# Mutating a minibinder against a fungal CHY-type domain-containing protein

The target is a fungal CHY-type domain-containing protein.

Target sequence: MASQSRSISSPPSPKAQTQSSDPQPTIHGISLTPLTQCAHWHSPLDIIAVKHACCRKFYACISCHNALETDHKPRVWEKKNWEEKAVFCGKCKRIWSVREYVNGENEEDGTPRCGDCGAGWNPGCKKHWGLYFDLEGGL

Starting binder sequence: SSYEEQIEWLQEWLQRIIEHFNRFQREREQNGSGPEDEQVERHWEAMIRMYQEKIERAKRRLAAQ

The two are predicted to dock like this:
Amino acid sequence: MASQSRSISSPPSPKAQTQSSDPQPTIHGISLTPLTQCAHWHSPLDIIAVKHACCRKFYACISCHNALETDHKPRVWEKKNWEEKAVFCGKCKRIWSVREYVNGENEEDGTPRCGDCGAGWNPGCKKHWGLYFDLEGGL
Amino acid sequence: SSYEEQIEWLQEWLQRIIEHFNRFQREREQNGSGPEDEQVERHWEAMIRMYQEKIERAKRRLAAQ
């Protein structure tokens, strides 16, 4: 008894540890909020981050990638690789594949939404998809 | 990779950015502007400037070797 400075008097019941057991990626960017909003985009709906095909790192926006990465050729996700989990929802932390993101039908009033948590995503991001994803290739 | 190769990659990617920006502007002319389009346009223009600056920096570093 006296040899125990701190003890757990009974073992806790084993719990299924299924919460955040999946690794969460590091999100890179400039002046990030917890929702992965960055200094370059000022919409409250700018809450997704995208893994870049060239370096396999998540950035809050393409301008964050361009400012922080100076020494490699950028690449887009070719359609054969669209199953890659590359689109991070800053609200619920779920990671979507490129195909799920680009082909998603979770829009309401022109606002795309996360299929899990329902958070709105900035519809203007679609205007830059050609810098992330190969929209011209087959399949 | 050498600064010469880097300049080639940057120029190729800048051309891709410009092509997508021109597509965006043509779609606005044909379909009218949406509520986010001024901000999207500013974002495209900033990306073009950033790549021009990257190219000039790489050229200066090449010249300094």

All structures and binding outcomes here are computed predictions, not laboratory measurements.

## Mutant 1: Gln6 to Asp, Trp9 to Gln, Trp13 to Phe, Trp44 to Leu

Do these binder mutations hurt binding relative to the incumbent, the best design so far, which here is the starting sequence?

Prediction: Yes, severely. In the incumbent, Trp9 lies against target His72 and Lys73, Trp13 against target Pro74, Arg75 and Leu131, and Trp44 against target His128 and Leu131. Gln6 only grazes the target. The mutant cannot be placed reliably, plausibly because shrinking three tryptophans removes too much packing surface.

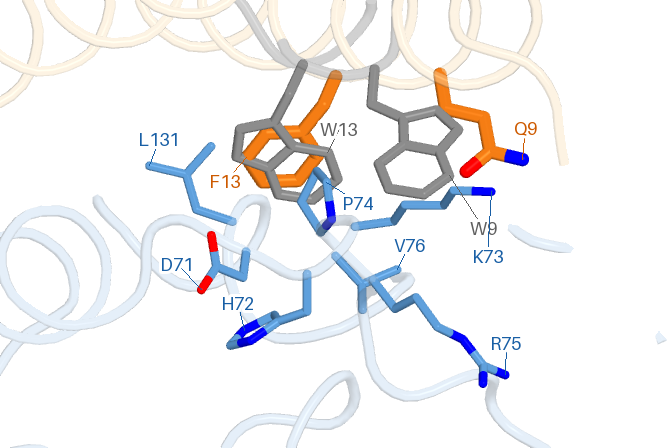
Trp13 to Phe and Trp9 to Gln near target His72, Lys73, Pro74 and Leu131, with old side chains gray, new ones orange and target residues blue. These views use one predicted model apiece and draw its polar contacts as dashes; the text counts only contacts that most of the models share.

## Mutant 2: Arg16 to Lys, Lys54 to Ala

Comment on whether this pair favours or disfavours binding.

Prediction: It disfavours binding. Binder Arg16 hydrogen-bonds to the backbone of target Gly130, and binder Lys54 to that of target Asn66 and Glu69. Lysine keeps arginine's charge but lacks its broad hydrogen-bonding tip, while alanine has no polar group. Either change could explain why no dependable pose emerges.

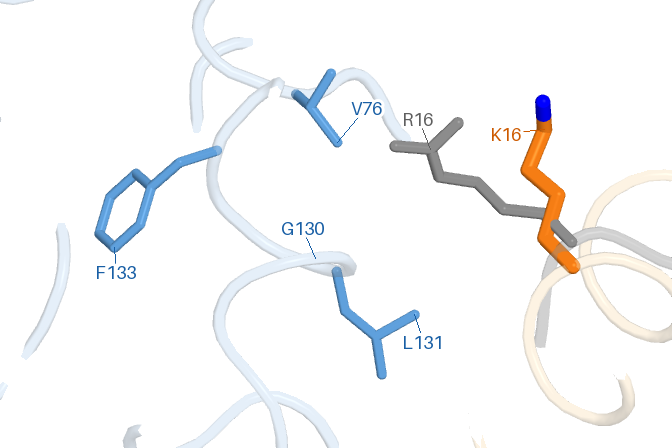
Arg16 to Lys near target Val76, Gly130 and Leu131.

## Mutant 3: His20 to Asn, Trp44 to Phe

Compared with the incumbent, does this version have improved binding?

Prediction: Yes, binding improves, and this mutant becomes the incumbent. On the binder's second helix, Phe44 stays against target His128 but gives up the tryptophan's contact with target Leu131. On the first helix, Asn20 touches both Gly130 and Leu131 of the target, where histidine reached only Gly130. Binder Arg16 also gains target Val76. The smaller side chains may let the helices settle better, though neither is tested alone.

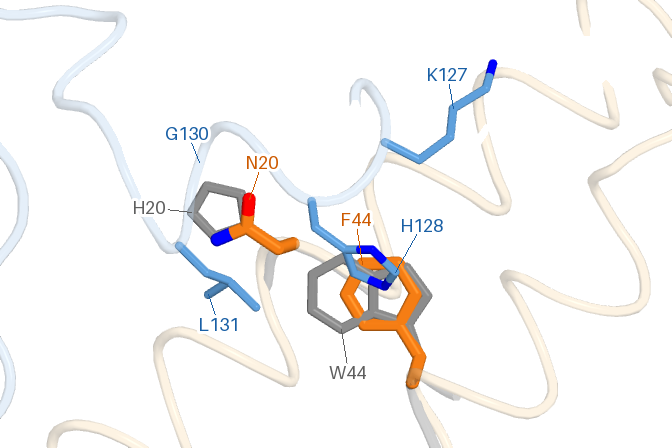
Trp44 to Phe and His20 to Asn near target His128, Gly130 and Leu131.

## Mutant 4: Asn20 to Glu, Met47 to Val

Would these mutations be expected to raise or lower binding?

Prediction: Lower it, most likely. Binder Met47 rests on target Ile62 and Leu131, whereas the short, branched valine only brushes that area. Glu20 keeps asparagine's contacts but brings a charge beside target Leu131, which binder Trp13 and Arg16 no longer pack against. Lost reach at position 47 is a plausible cause.

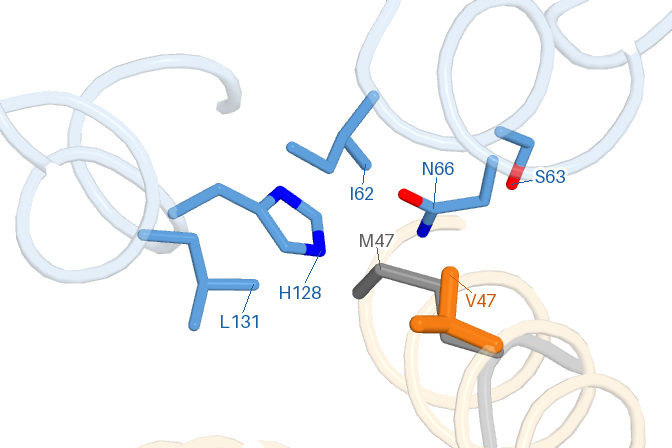
Met47 to Val near target Ile62, Ser63, Asn66 and Leu131.

## Mutant 5: Trp13 to Ile, Glu36 to Lys, Met47 to Thr, Met50 to Tyr

How does this mutant fare against the incumbent?

Prediction: Much worse, with no trustworthy pose. The mutations remove the ring covering target Pro74, Arg75 and Leu131, reverse a charge beside target Pro123 and Gly124, shorten the side chain on target Ile62, and add bulk at target Asn66 and Ala67. With so much disturbed, no single cause stands out.

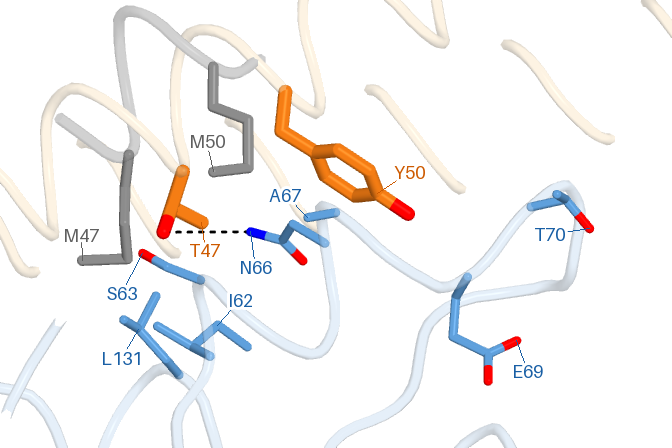
Met47 to Thr and Met50 to Tyr near target Ile62, Asn66 and Ala67.

## Mutant 6: Glu12 to Asn, Lys54 to Leu

Does replacing these two charged residues hurt binding?

Prediction: Yes, it does. Binder Glu12 forms a salt bridge with target Lys73, and binder Lys54 donates a hydrogen bond to the backbone of target Asn66. Asparagine has no charge and leucine no side-chain donor, and neither keeps a stable contact. New packing by binder Trp9 and Trp13 apparently fails to compensate.

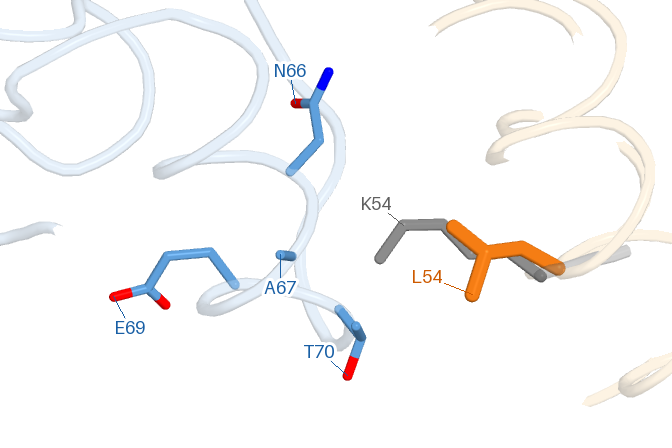
Lys54 to Leu near target Asn66, Glu69 and Thr70.

## Mutant 7: Trp9 to Asp, Arg16 to Asn, Gln39 to Asn, Lys54 to Gln

Comment on whether this set favours or disfavours binding.

Prediction: It strongly disfavours binding, and the mutant finds no reliable position. Aspartate probably cannot replace the broad ring on target His72 and Lys73. The amides at binder positions 16 and 54 may fall short of the backbone at target Gly130 and Asn66. The side chain facing target Trp41 also shortens, with unknown effect.

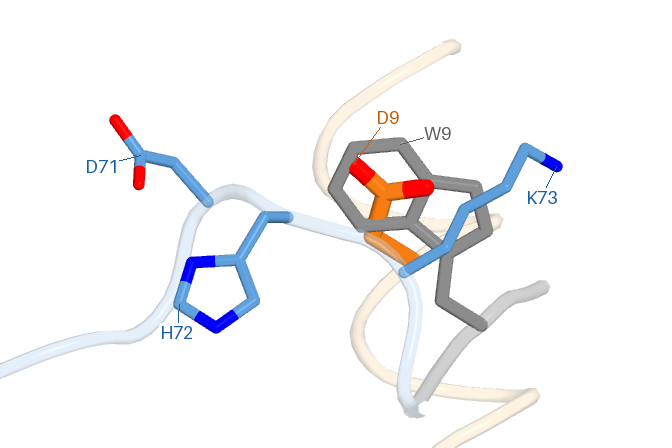
Trp9 to Asp near target Asp71, His72 and Lys73.

## Mutant 8: Glu36 to Ala, Tyr51 to Phe

Does this version improve on the incumbent's binding?

Prediction: No, binding declines. Binder Glu36 leans on target Pro123 and Gly124, and alanine loses both. Phe51 sits against target Asn66 just as tyrosine does, although binder Lys54 stops packing there. The contacts make the truncation at position 36 the likelier cause.

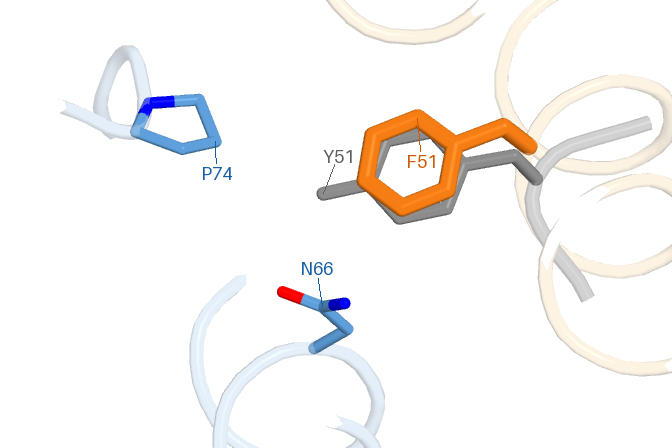
Tyr51 to Phe near target Asn66 and Pro74.

## Mutant 9: Gly34 to Gln, Gln39 to Asp, His43 to Leu, Tyr51 to Phe

Relative to the incumbent, would these mutations raise or lower binding?

Prediction: Raise it, most likely, so all four carry forward. Binder His43 hydrogen-bonds to target Trp41, Ser63 and His128. Leucine forfeits those bonds but packs among target Trp41, Ile62 and His128, whose rings and hydrocarbon may suit a nonpolar partner.

Asp39 stays on target Trp41, Phe51 adds target Pro74, and Gln34, in the binder's loop, skims target Lys127. Binder Glu36 and Asp37 now form salt bridges with that lysine. Tyr51 to Phe has appeared in both a loss and a gain, so its own effect remains unclear.

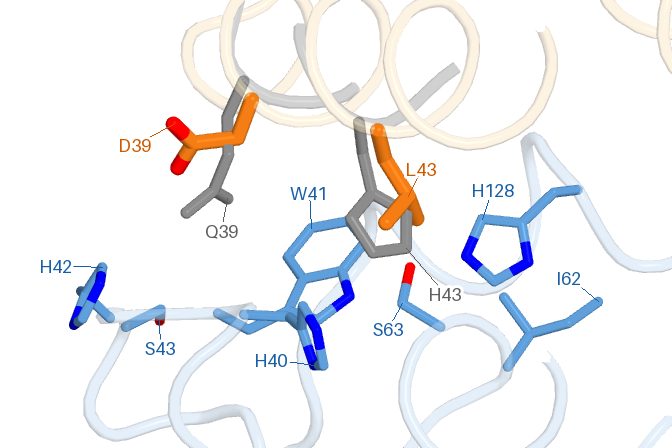
His43 to Leu and Gln39 to Asp near target Trp41, His42, Ile62 and His128.

## Mutant 10: Gln6 to Lys, Met47 to Glu, Lys54 to Arg

Briefly, how does this mutant compare with the incumbent?

Prediction: It fares better and takes over as incumbent. Where Gln6 has no lasting contact, Lys6 forms a salt bridge with target Asp71 and a hydrogen bond to the backbone of target Thr70. Glu47 trades methionine's packing on target Ile62 and Leu131 for hydrogen bonds to target Ser63 and Asn66, so this position need not be hydrophobic.

Arg54 keeps the bond to the target's Asn66 backbone and also lies against Thr70. Further along, binder Asp39 gains hydrogen bonds to target His42. The gain probably reflects these polar pairings together.

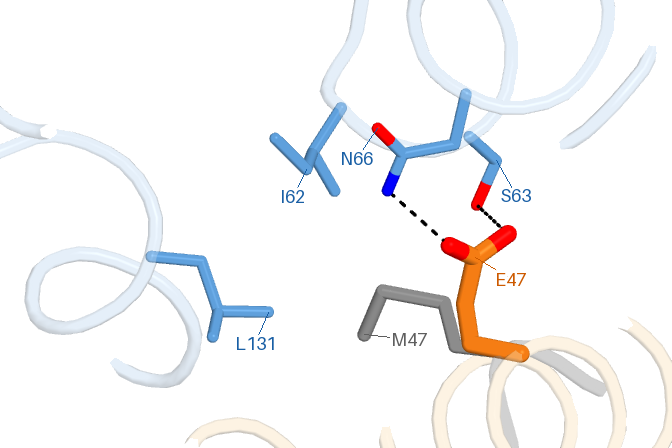
Met47 to Glu near target Ile62, Ser63, Asn66 and Leu131.

## Mutant 11: Gln30 to Arg, Ala46 to Gly, Met50 to Lys

Do these mutations hurt binding?

Prediction: No, binding is essentially unchanged, and the incumbent stays. Binder positions 30 and 46 have no persistent target contact before or after. Lys50 gives up methionine's packing on target Asn66 and only grazes target Ser63. That packing may matter little, or gains nearby, such as binder Phe44 reaching target Leu131, may offset it.

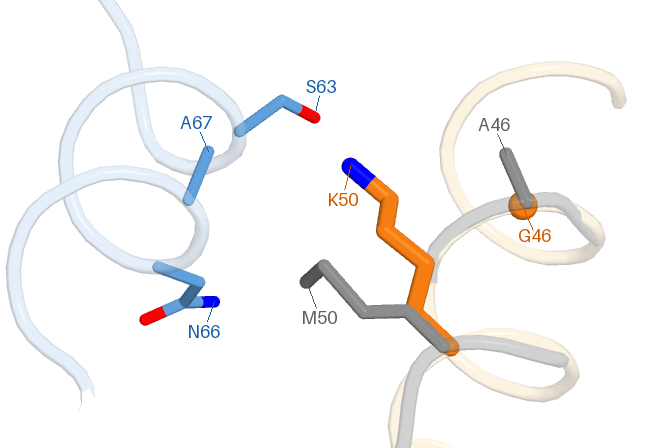
Met50 to Lys and Ala46 to Gly near target Ser63, Asn66 and Ala67.

## Mutant 12: Arg16 to Glu, Phe24 to Leu, Glu36 to Ser, Arg54 to His

Comment on whether this combination favours or disfavours binding.

Prediction: It disfavours binding by a wide margin. Glu16 cannot donate arginine's hydrogen bond to the backbone of target Gly130, and it loses target Val76 too. Ser36 drops the salt bridge with target Lys127, and His54 the bond to target Asn66. Leu24 does retain the packing on target Lys127. Losing polar anchors on both helices probably explains the large drop.

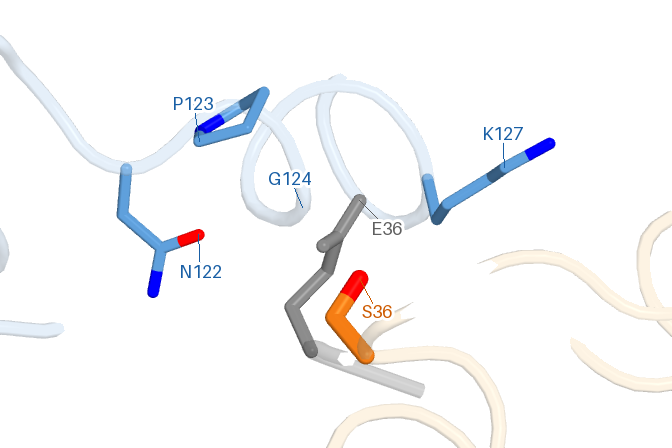
Glu36 to Ser near target Pro123, Gly124 and Lys127.

## Mutant 13: Arg16 to Ala, Ile17 to Pro, Val40 to Leu, Phe44 to Asp

Is binding improved over the incumbent in this version?

Prediction: No, it falls. Ala16 loses the bond to target Gly130, and Pro17, which hardly matters as a contact, may distort the first helix. Consistent with that, binder Trp13 slips off target Val76 and Leu131. Asp44 replaces ring packing on target His128 with a hydrogen bond, while Leu40 keeps target Trp41 and Lys127 and exchanges Gly124 for His128.

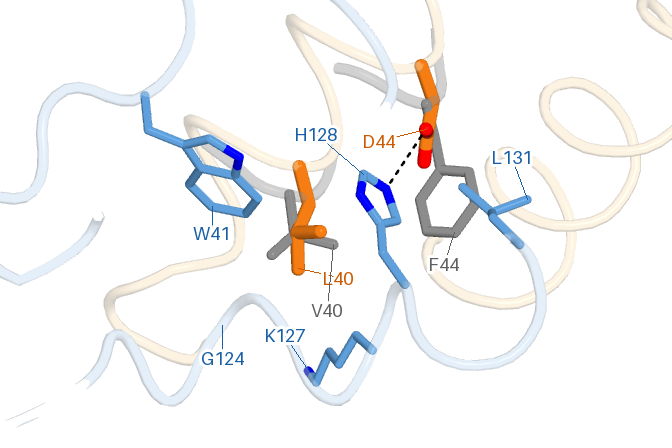
Val40 to Leu and Phe44 to Asp near target Trp41, Lys127 and His128.

## Mutant 14: Asn20 to Asp, Phe24 to Leu, Glu36 to Gln

Would these conservative mutations be expected to raise or lower binding?

Prediction: Lower it, most likely. Gln36 is about the size of glutamate and still meets target Gly124, but loses target Pro123 and the salt bridge to Lys127, suggesting that the charge matters. Asp20 only skims target Gly130 and Leu131, which offer an acid no charged partner. Leu24 again stays on target Lys127.

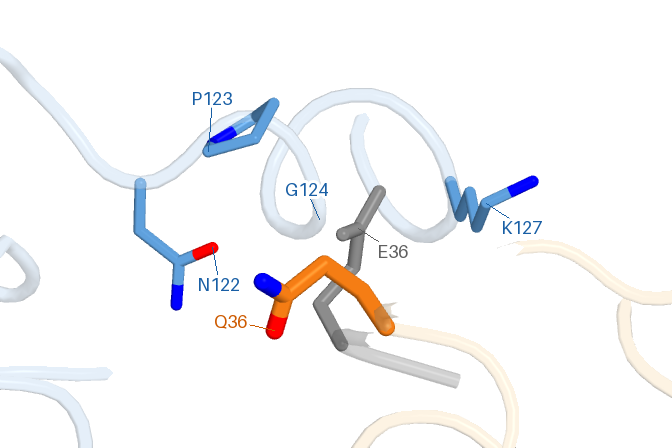
Glu36 to Gln near target Pro123, Gly124 and Lys127.

## Mutant 15: Arg16 to Asn, Leu43 to Met, Phe44 to Ile

In short, how does this mutant fare against the incumbent?

Prediction: It fares worse. Asn16 loses the hydrogen bond to target Gly130, presumably for lack of reach. Ile44 scarcely meets target His128, which may prefer a flat ring. Met43 keeps target Trp41 and His128 while exchanging His40 for Ile62, so it looks the mildest change.

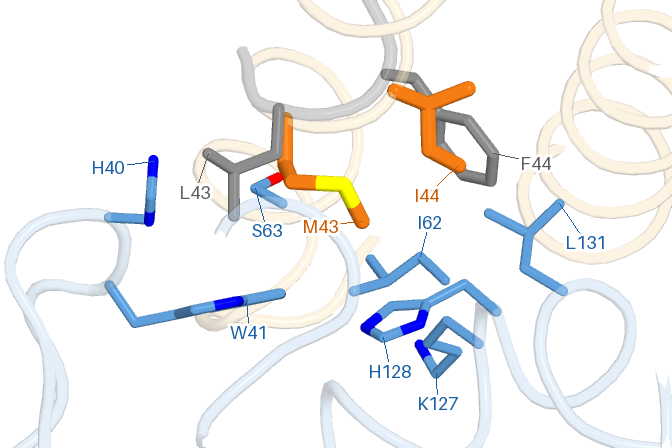
Leu43 to Met and Phe44 to Ile near target His40, Trp41, Ile62 and His128.

## Mutant 16: Arg16 to Trp, Leu43 to Ile, Phe44 to Leu, Glu47 to Lys

Does this set of mutations hurt binding?

Prediction: Yes, greatly, and no credible pose remains. Tryptophan replaces the arginine bonded to target Gly130, isoleucine moves the side-chain branch beside target Trp41, and leucine removes the ring on target His128. Lysine cannot accept hydrogen bonds from target Ser63 and Asn66 as glutamate can. Any of these may contribute.

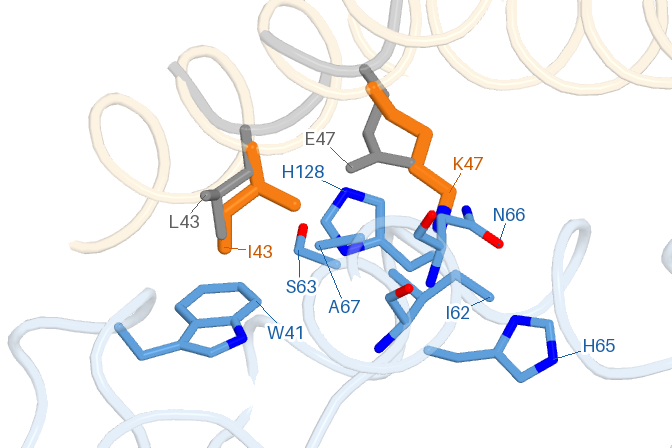
Glu47 to Lys and Leu43 to Ile, laid onto the incumbent's pose, near target Trp41, Ser63, Asn66 and His128.

## Mutant 17: Glu36 to Ser, Met50 to Phe, Phe51 to Tyr

Comment on whether these mutations favour or disfavour binding.

Prediction: They disfavour it. Phe50 and Tyr51 both keep the packing on target Asn66, and the tyrosine adds a hydrogen bond to it. Ser36, however, loses target Pro123 and the Lys127 salt bridge, and binder Asp39 loosens from target His42. These losses seem to outweigh the new bond.

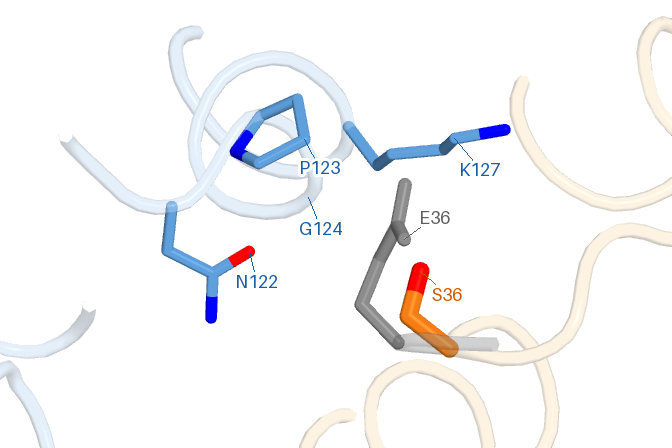
Glu36 to Ser near target Pro123, Gly124 and Lys127.

## The final design

The best design overall is mutant 10, which also carries the mutations of mutants 3 and 9. It is predicted to bind far better than the start, with a confidently modelled interface.

Final binder sequence: SSYEEKIEWLQEWLQRIIENFNRFQREREQNGSQPEDEDVERLFEAEIRMFQERIERAKRRLAAQ

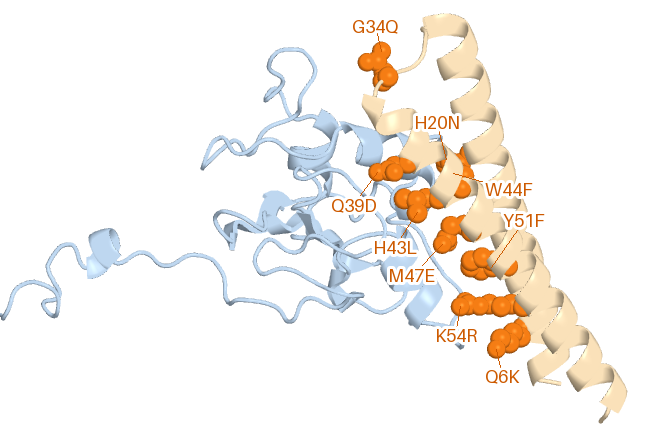
The final complex, with the target pale blue, the binder pale orange and side chains that differ from the start as orange spheres.

## What the target wants from a binder

Every mutant changes several residues, so these preferences are inferences.

On the binder's first helix, the predictions favour tryptophans at positions 9 and 13, covering target His72 to Pro74, Val76 and Leu131. They also favour Arg16 for the backbone of target Gly130, a neutral Asn20 beside it, and Lys6 and Glu12 opposite target Asp71 and Lys73.

On the second helix, they favour acids at positions 36 and 37 for target Lys127, Asp39 for target His42, and a nonpolar cluster of Val40, Leu43 and Phe44 around target Trp41 and His128. Target Ser63 and Asn66 appear well served by Glu47, and the Asn66 backbone by a long, positive donor such as Arg54. Positions 30, 46 and 50 seem more tolerant.

The predictions argue against replacing Trp9, Trp13, Arg16 or Glu36, since every mutant that does so loses ground. They also discourage an acid at position 20, a short branched residue at 47, a non-aromatic residue at 44, and proline within the first helix.